Reading a binder's interface: a predicted helical minibinder against YgiN

The target is the quinol monooxygenase YgiN from Actinomycetes. The binder is an 84-residue helical minibinder. The effects on binding described here are estimates drawn from computed structures, and no experiment has tested them.

Target sequence: MSLFVIAETRAAAGQEDRLRTALEGMIEPSLAEPGCISYQPFVDPNDPAHMVIVEEWTGGEALDEHFRTPHFEHVAKVLEEILAEPLVIRRLVAE
Starting design: SNYNISEEDVDEMFEILDELGEILKKLHEEDPDDEIVKYLIRAQKFAYLLTKRAKKTGSPDAREFAFEALMDLVEKYEKEILGR

Folding the sequences together gives this model.
Amino acid sequence: MSLFVIAETRAAAGQEDRLRTALEGMIEPSLAEPGCISYQPFVDPNDPAHMVIVEEWTGGEALDEHFRTPHFEHVAKVLEEILAEPLVIRRLVAE
Amino acid sequence: SNYNISEEDVDEMFEILDELGEILKKLHEEDPDDEIVKYLIRAQKFAYLLTKRAKKTGSPDAREFAFEALMDLVEKYEKEILGR
Repeated sequence: MSLFVIAETRAAAGQEDRLRTALEGMIEPSLAEPGCISYQPFVDPNDPAHMVIVEEWTGGEALDEHFRTPHFEHVAKVLEEILAEPLVIRRLVAE
Repeated sequence: SNYNISEEDVDEMFEILDELGEILKKLHEEDPDDEIVKYLIRAQKFAYLLTKRAKKTGSPDAREFAFEALMDLVEKYEKEILGR
């Protein structure tokens, strides 16, 4: 069964362009991962500091492999510099 | 952030998104260079995708997130389009 994920990011003041560039750069490498079904970043139209990524993975193991990729490890370091608060990853599960 | 969004609410959200999508498509055809309409089209696609995830997964988190995205879209539409 596939795994649906929402990741939330909020840029610190003045870092909005860096955040957008960083997340746009994740699209092609993430889609190239065998376990990535979709990877779609969006900018909140009311708040350019708030970006959300809507993701689908073949399963939890695929998401774990994503966190070990060089592109994820790189972006995670960039995000430490530019986020106002820690990255939030929500696995979408039924109640 | 403390909303209890039901599955019936998700069906209603789809109806609102479909209606807004039709309106925004027409506005875009009338003026393809309108930057506000382009933003609202992206916002409608975002809210629609989240609403599909809410429906497919049955996730309360997805329902709340989709609802917030829809309310943001409606607020922006009212301010920028209806307030013209």

In its modelled pose, the starting design lays its second and third helices, and the loop between them, across the target. On helix 2, Phe46 and Leu49 meet target Phe42, while Arg53, Lys56 and Thr57 gather around target Phe4. The loop and the start of helix 3 reach target Leu92 and Glu95, and Phe65 covers target Ile6 and Glu8. Farther along helix 3, Asp72 sits near target Asp44, a like charge. Each variant below is compared with the reference, the best design so far; a variant that is predicted to beat it becomes the new reference.

Would you say the T57Y variant is predicted to bind the target more tightly or more loosely than the starting design? On helix 2, Thr57 packs against target Phe4 and Leu92.
Prediction: Much more loosely, and the reference stays. The model finds no docking it trusts, so there are no new contacts to read. Tyr is far larger than Thr, and a likely reason is that this spot lacks room for it.

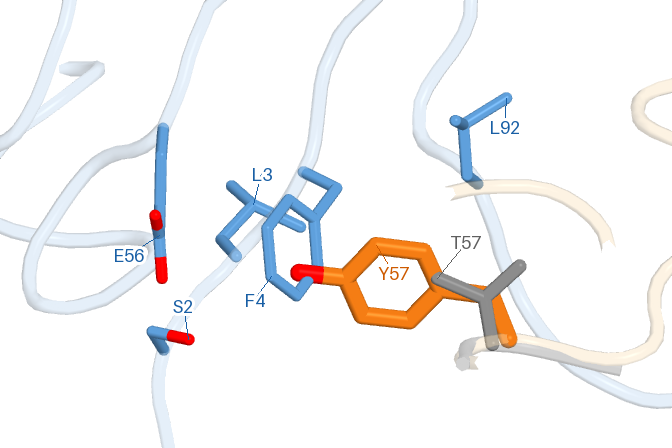
Close-up of T57Y laid onto the earlier design's pose, with the old side chain gray, the new one orange and target residues including Phe4 and Leu92 blue. Throughout, dashed lines are the polar contacts of just the one model drawn; the discussion ignores those that don't recur across predictions.

R53N: good idea or bad idea for predicted binding? Arg53, on helix 2, lies against target Phe4 and Val54.
Prediction: Neither, really; binding holds about steady and the reference stays. Asn53 only grazes its neighbors, and Leu50 loses target Ile6. Elsewhere, Arg63 gains a salt bridge with target Glu95, and the backbones of Gly58 and target Glu95 hydrogen-bond. These gains may offset the losses.

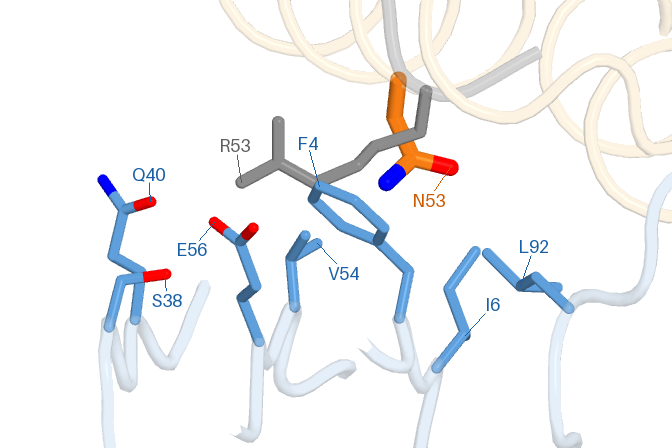
Close-up of R53N, with target residues including Phe4, Val54 and Leu92.

Classify the effect of Y39W plus F65I on predicted binding: increased, decreased or unchanged? Tyr39, on helix 2, has no lasting contact with the target; Phe65, on helix 3, covers target Ile6 and Glu8.
Prediction: Increased, and this variant becomes the reference. Trp39 packs on target Pro45 and its side chain hydrogen-bonds to that residue's backbone. Ile65 keeps Ile6 but gives up Glu8. The new Trp contacts plausibly help, though the two mutations are not tested apart.

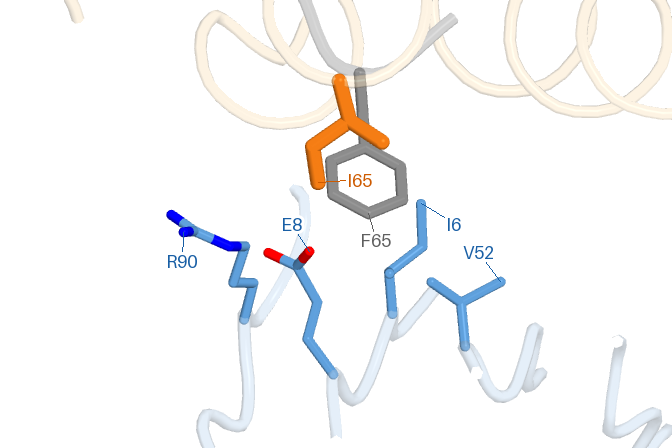
Close-up of F65I, with target residues including Ile6 and Glu8.

For the variant with D61E, A62L, I65L and A69K, all on helix 3, which way does predicted binding move? Asp61 forms a salt bridge with target Arg90, Ala62 packs on target Leu92, Ile65 on target Ile6, and Ala69 lies at the edge near target Asn46.
Prediction: Sharply downward; the reference stays. No reliable pose emerges. D61E keeps the charge and I65L keeps a greasy side chain, so the contacts do not explain the fall, and no single mutation can be blamed.

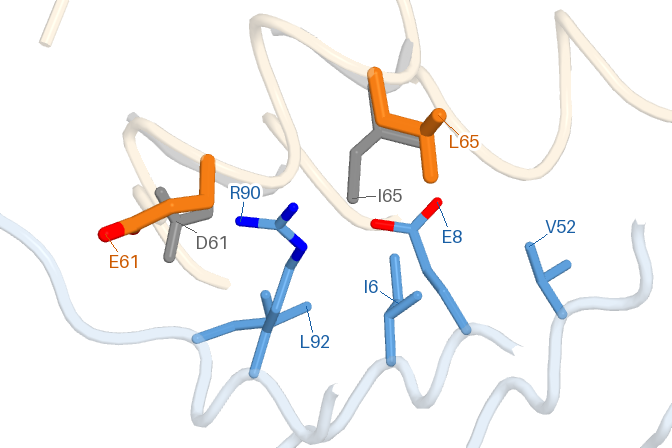
Close-up of I65L and D61E laid onto the earlier design's pose, with target residues including Ile6, Arg90 and Leu92.

Does combining R53A, T57S, D61S and A62H damage predicted binding? Arg53 and Thr57 both touch target Phe4, Asp61 pairs with target Arg90, and Ala62 rests on target Leu92.
Prediction: It does, severely, and the reference stays. Again the model commits to no pose. D61S removes the charge that pairs with Arg90, and R53A and T57S trim side chains; either loss could contribute, but the variant cannot separate them.

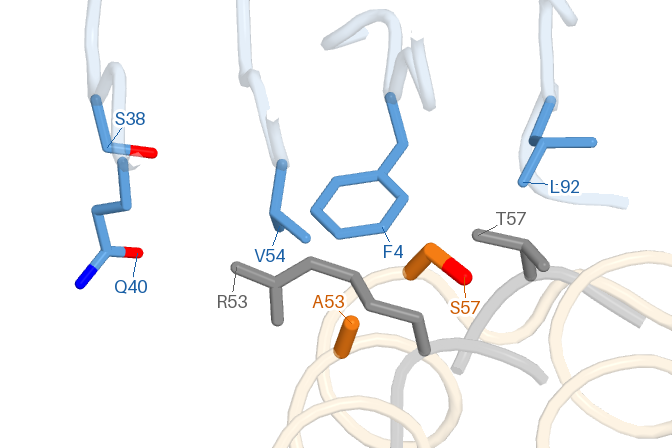
Close-up of T57S and R53A, with target residues including Phe4, Val54 and Leu92.

Is the L49R, L50M variant predicted to bind more tightly or more loosely than the reference? On helix 2, Leu49 packs on target Phe42 and Val54, while Leu50 makes only slight contact with target Ile6 and Val54.
Prediction: Much more loosely; the reference stays. The pose is lost. Arg49 would bring a charge to a greasy patch, which is the likelier problem, since Met50 is still nonpolar. The pair is not split, so this remains a guess.

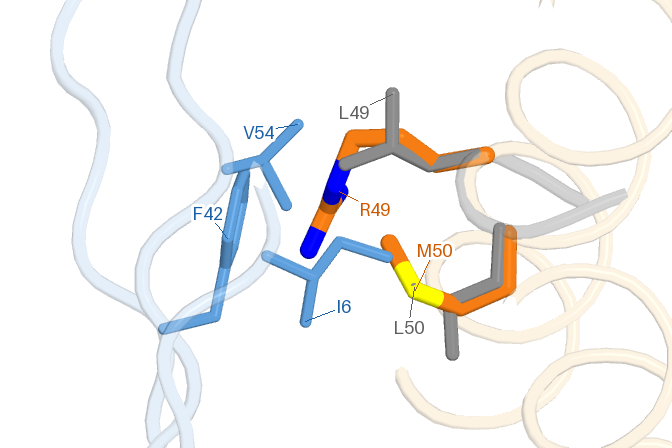
Close-up of L49R and L50M laid onto the earlier design's pose, with target Ile6, Phe42 and Val54.

F46W, K56I, T57V and D72H together: good idea or bad idea for predicted binding? Phe46 packs among target Phe42, Asp44, Pro45 and Val52; Lys56 and Thr57 touch target Phe4; Asp72, on helix 3, touches target Asn46.
Prediction: Bad idea; binding drops steeply and the reference stays. There is no dependable pose to inspect. Trp46 may be too bulky for its crowded site, but any of the four could be at fault.

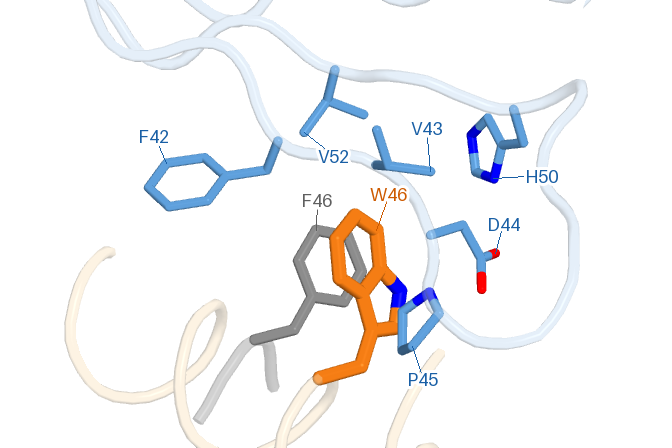
Close-up of F46W, with target residues including Phe42, Asp44, Pro45 and Val52.

Classify the effect of D61R on predicted binding. Asp61, on helix 3, packs on target Arg90 and forms a salt bridge with it.
Prediction: Decreased, by a large margin; the reference stays. The pose falls apart in the model. This mutation stands alone, and the likely reason is simple: a salt bridge is replaced by two positive charges that repel.

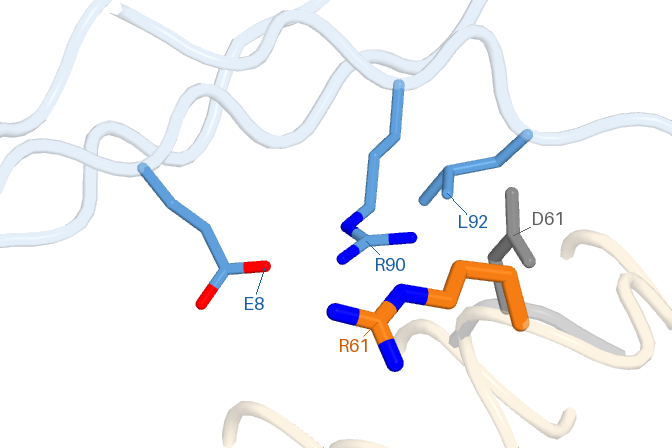
Close-up of D61R laid onto the earlier design's pose, with target Glu8, Arg90 and Leu92.

For the R53L variant, which way does predicted binding change? Arg53 still lies against target Phe4 and Val54.
Prediction: Upward; binding improves, and this variant becomes the reference. Leu53 keeps both contacts and adds target Leu92. An uncharged, greasy side chain probably suits these nonpolar neighbors better than Arg.

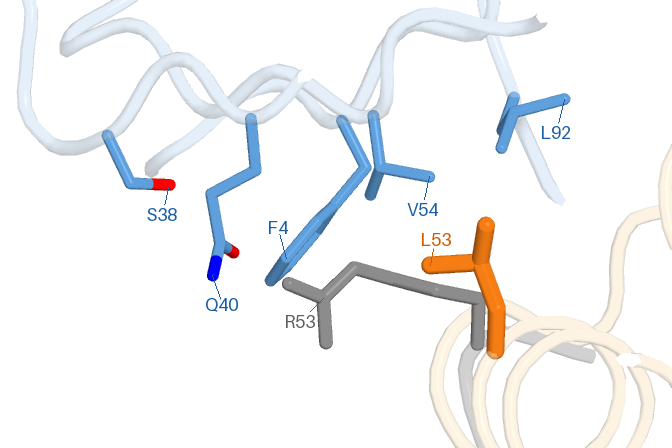
Close-up of R53L, with target residues including Phe4, Val54 and Leu92.

Does the set W39Y, L49K, A62K and A69Y damage predicted binding? Trp39 holds target Pro45, Leu49 packs on target Phe42, Ala62 sits on target Leu92, and Ala69 is marginal near target Asn46.
Prediction: It does, badly, and the reference stays. No firm pose results. Two of the mutations would set a Lys beside a greasy target residue, a plausible cause, though the four are not separated.

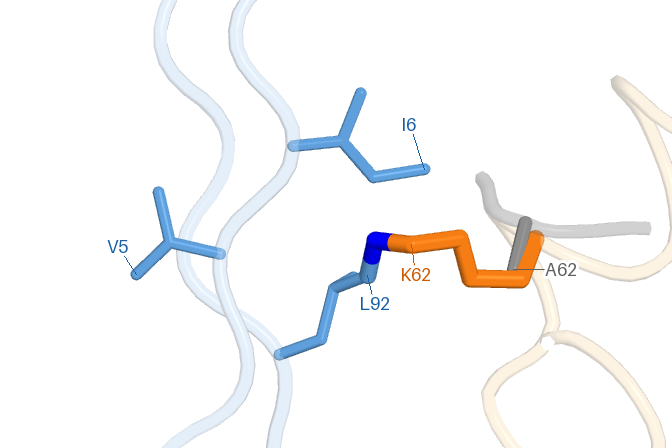
Close-up of A62K, with target Val5, Ile6 and Leu92.

Is the R42I, P60F variant predicted to be a tighter or a looser binder than the reference? Arg42, on helix 2, packs on target Pro45; Pro60, at the start of helix 3, packs on target Glu95.
Prediction: Much looser; the reference stays. Ile42 keeps Pro45, but Phe60 merely skims target Val93 and Glu95. Leu53 loses target Val54, and Asp61 loses its salt bridge with target Arg90. The larger Phe60 may disturb the fit, though R42I is not ruled out.

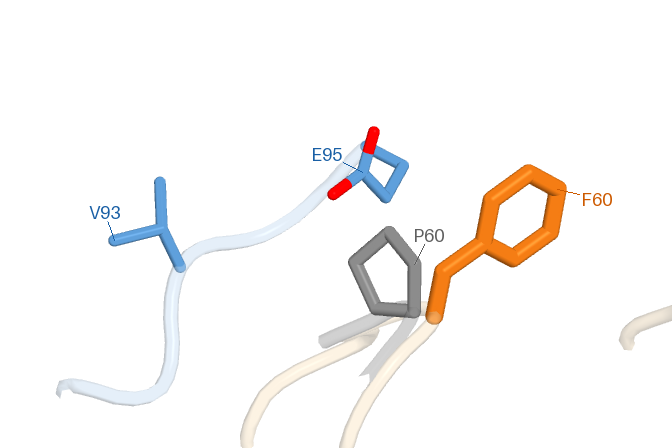
Close-up of P60F, with target Val93 and Glu95.

F46Y, D61V, I65F and L73F: good idea or bad for predicted binding? Phe46 packs among target Phe42, Asp44, Pro45 and Val52; Asp61 pairs with target Arg90; Ile65 covers target Ile6; Leu73 lies at the edge near target Asn46.
Prediction: Good idea; binding improves, and this variant becomes the reference. Tyr46 keeps all of Phe46's contacts. Val61 gives up the salt bridge but packs on target Arg90 and Leu92, Phe65 adds target Glu8, and Phe73 stays marginal. Added nonpolar contact may outweigh the lost charge pair, but the credit is shared.

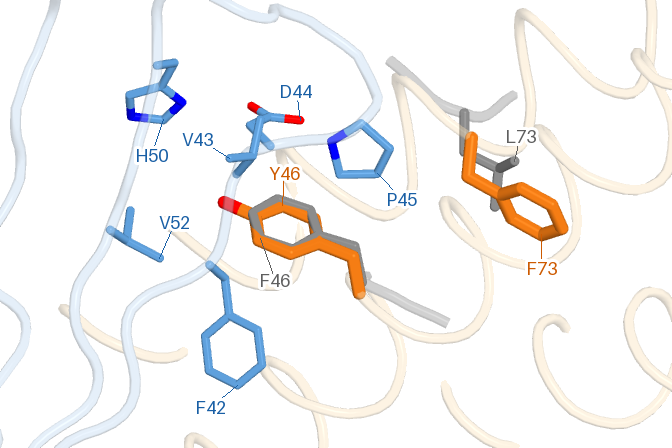
Close-up of F46Y and L73F, with target residues including Phe42, Asp44, Pro45 and Val52.

Classify the effect of Y46F, L53R, V61S and R63K on predicted binding. Tyr46 packs among target Phe42, Asp44, Pro45 and Val52; Leu53 touches target Phe4, Ile6, Val54 and Leu92; Val61 touches target Arg90 and Leu92; Arg63 forms a salt bridge with target Glu95.
Prediction: Decreased, strongly; the reference stays. Phe46 loses Asp44, Arg53 loses Ile6 and Leu92, Ser61 has only faint contact, and Lys63 has none that lasts. Leu49 gains Val54. Less nonpolar contact and a missing salt bridge probably both matter.

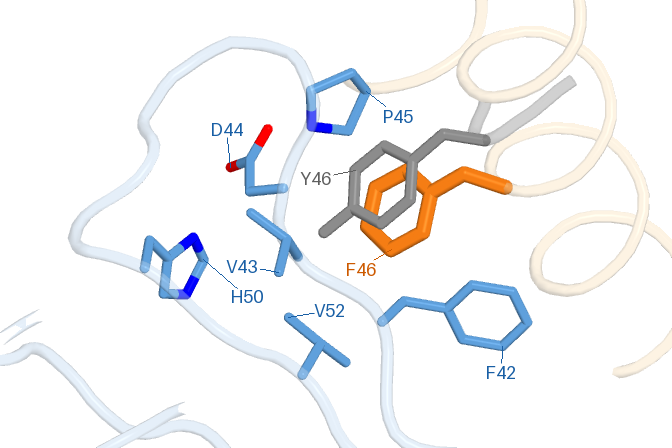
Close-up of Y46F, with target residues including Phe42, Asp44, Pro45 and Val52.

For the F65W variant, in which direction does predicted binding go? Phe65, on helix 3, packs on target Ile6 and Glu8.
Prediction: Steeply downward; the reference stays. Trp65 meets target Ile6 and Val52 but leaves Glu8. Elsewhere, Tyr46 loses target Phe42, Val61 loses target Arg90, and Arg63 loses its salt bridge with target Glu95. The bulkier ring system likely shifts the fit around it.

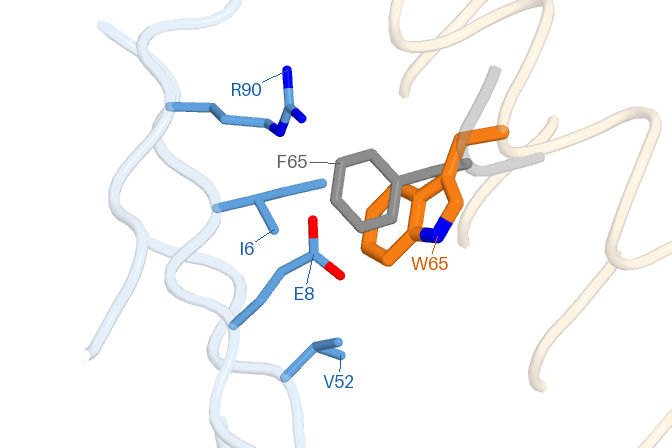
Close-up of F65W, with target Ile6, Glu8, Val52 and Arg90.

Do Y46R, G58P, S59T and D72E together damage predicted binding? Tyr46 packs among target Phe42, Asp44, Pro45 and Val52; Gly58, in the loop, brushes target residues 93 to 95; Ser59 packs on target Leu92; Asp72 touches target Asn46 near the like charge of target Asp44.
Prediction: They do, heavily, and the reference stays. The model offers no trustworthy pose. Arg46 would trade an aromatic ring for a charge among largely nonpolar neighbors, a possible cause that the other three mutations leave unproven.

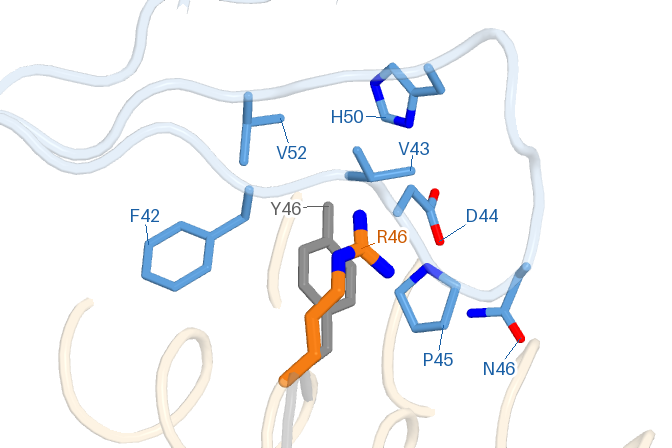
Close-up of Y46R laid onto the earlier design's pose, with target residues including Phe42, Asp44, Pro45 and Val52.

Is the L49G, L53A, S59A, R63I variant predicted to bind more tightly or more loosely than the reference? Leu49 packs on target Phe42; Leu53 on target Phe4, Ile6, Val54 and Leu92; Ser59 on target Leu92; Arg63 pairs with target Glu95.
Prediction: Much more loosely; the reference stays. Gly49 has only slight contact, Ala53 keeps just Phe4, and Ile63 has no lasting contact. Ala59 adds target Val93, and Asp72 gains a hydrogen bond to target Asn46. Smaller side chains probably leave too little nonpolar contact.

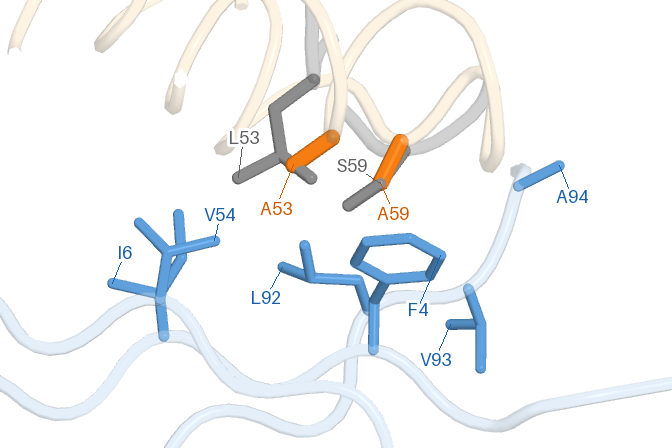
Close-up of L53A and S59A, with target residues including Phe4, Ile6, Val54 and Leu92.

The overall best is therefore the variant that brought in F46Y, D61V, I65F and L73F, on top of Y39W and R53L. It is predicted to bind far better than the starting design.

Final design: SNYNISEEDVDEMFEILDELGEILKKLHEEDPDDEIVKWLIRAQKYAYLLTKLAKKTGSPVAREFAFEALMDFVEKYEKEILGR

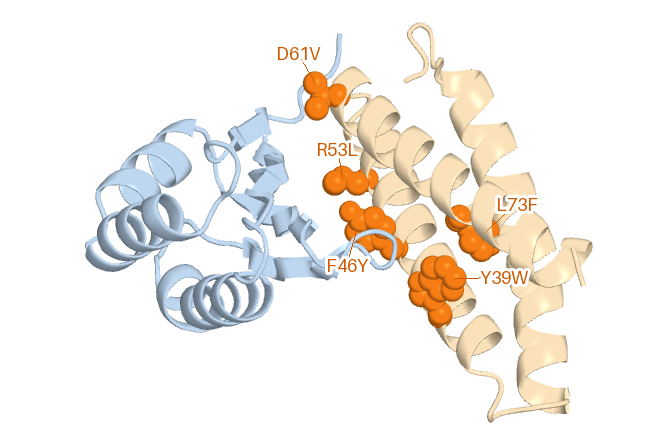
The whole final complex, with the target pale blue, the binder pale orange and the side chains that differ from the start shown as orange spheres.

What does this target want from a binder? The predictions favor a greasy side chain at position 53, facing target Phe4, Val54 and Leu92: Leu beats Arg on its own, while Asn merely matches Arg. Leu49 looks worth keeping against target Phe42, since every variant replacing it with Arg, Lys or Gly falls, though always alongside other changes. At position 46, an aromatic ring, Phe or Tyr, suits the site around target Phe42, Pro45 and Val52; Trp and Arg appear only in losing sets.

Trp39 is a promising partner for target Pro45, and Arg63 for the negative target Glu95, though neither is tested alone. At position 65, Phe and Ile both appear in improved designs, but Trp alone is predicted to be harmful. At position 61, facing target Arg90, Asp and Val both appear in favored designs, while Arg is clearly disfavored. Thr57 should not grow to Tyr, and small Ala62 beside target Leu92 is best left alone, as the larger replacements appear only in losing sets. In short, the predictions favor well-filled nonpolar contact in the middle, matched charges at the edges, and no oversized side chains where the fit is already close.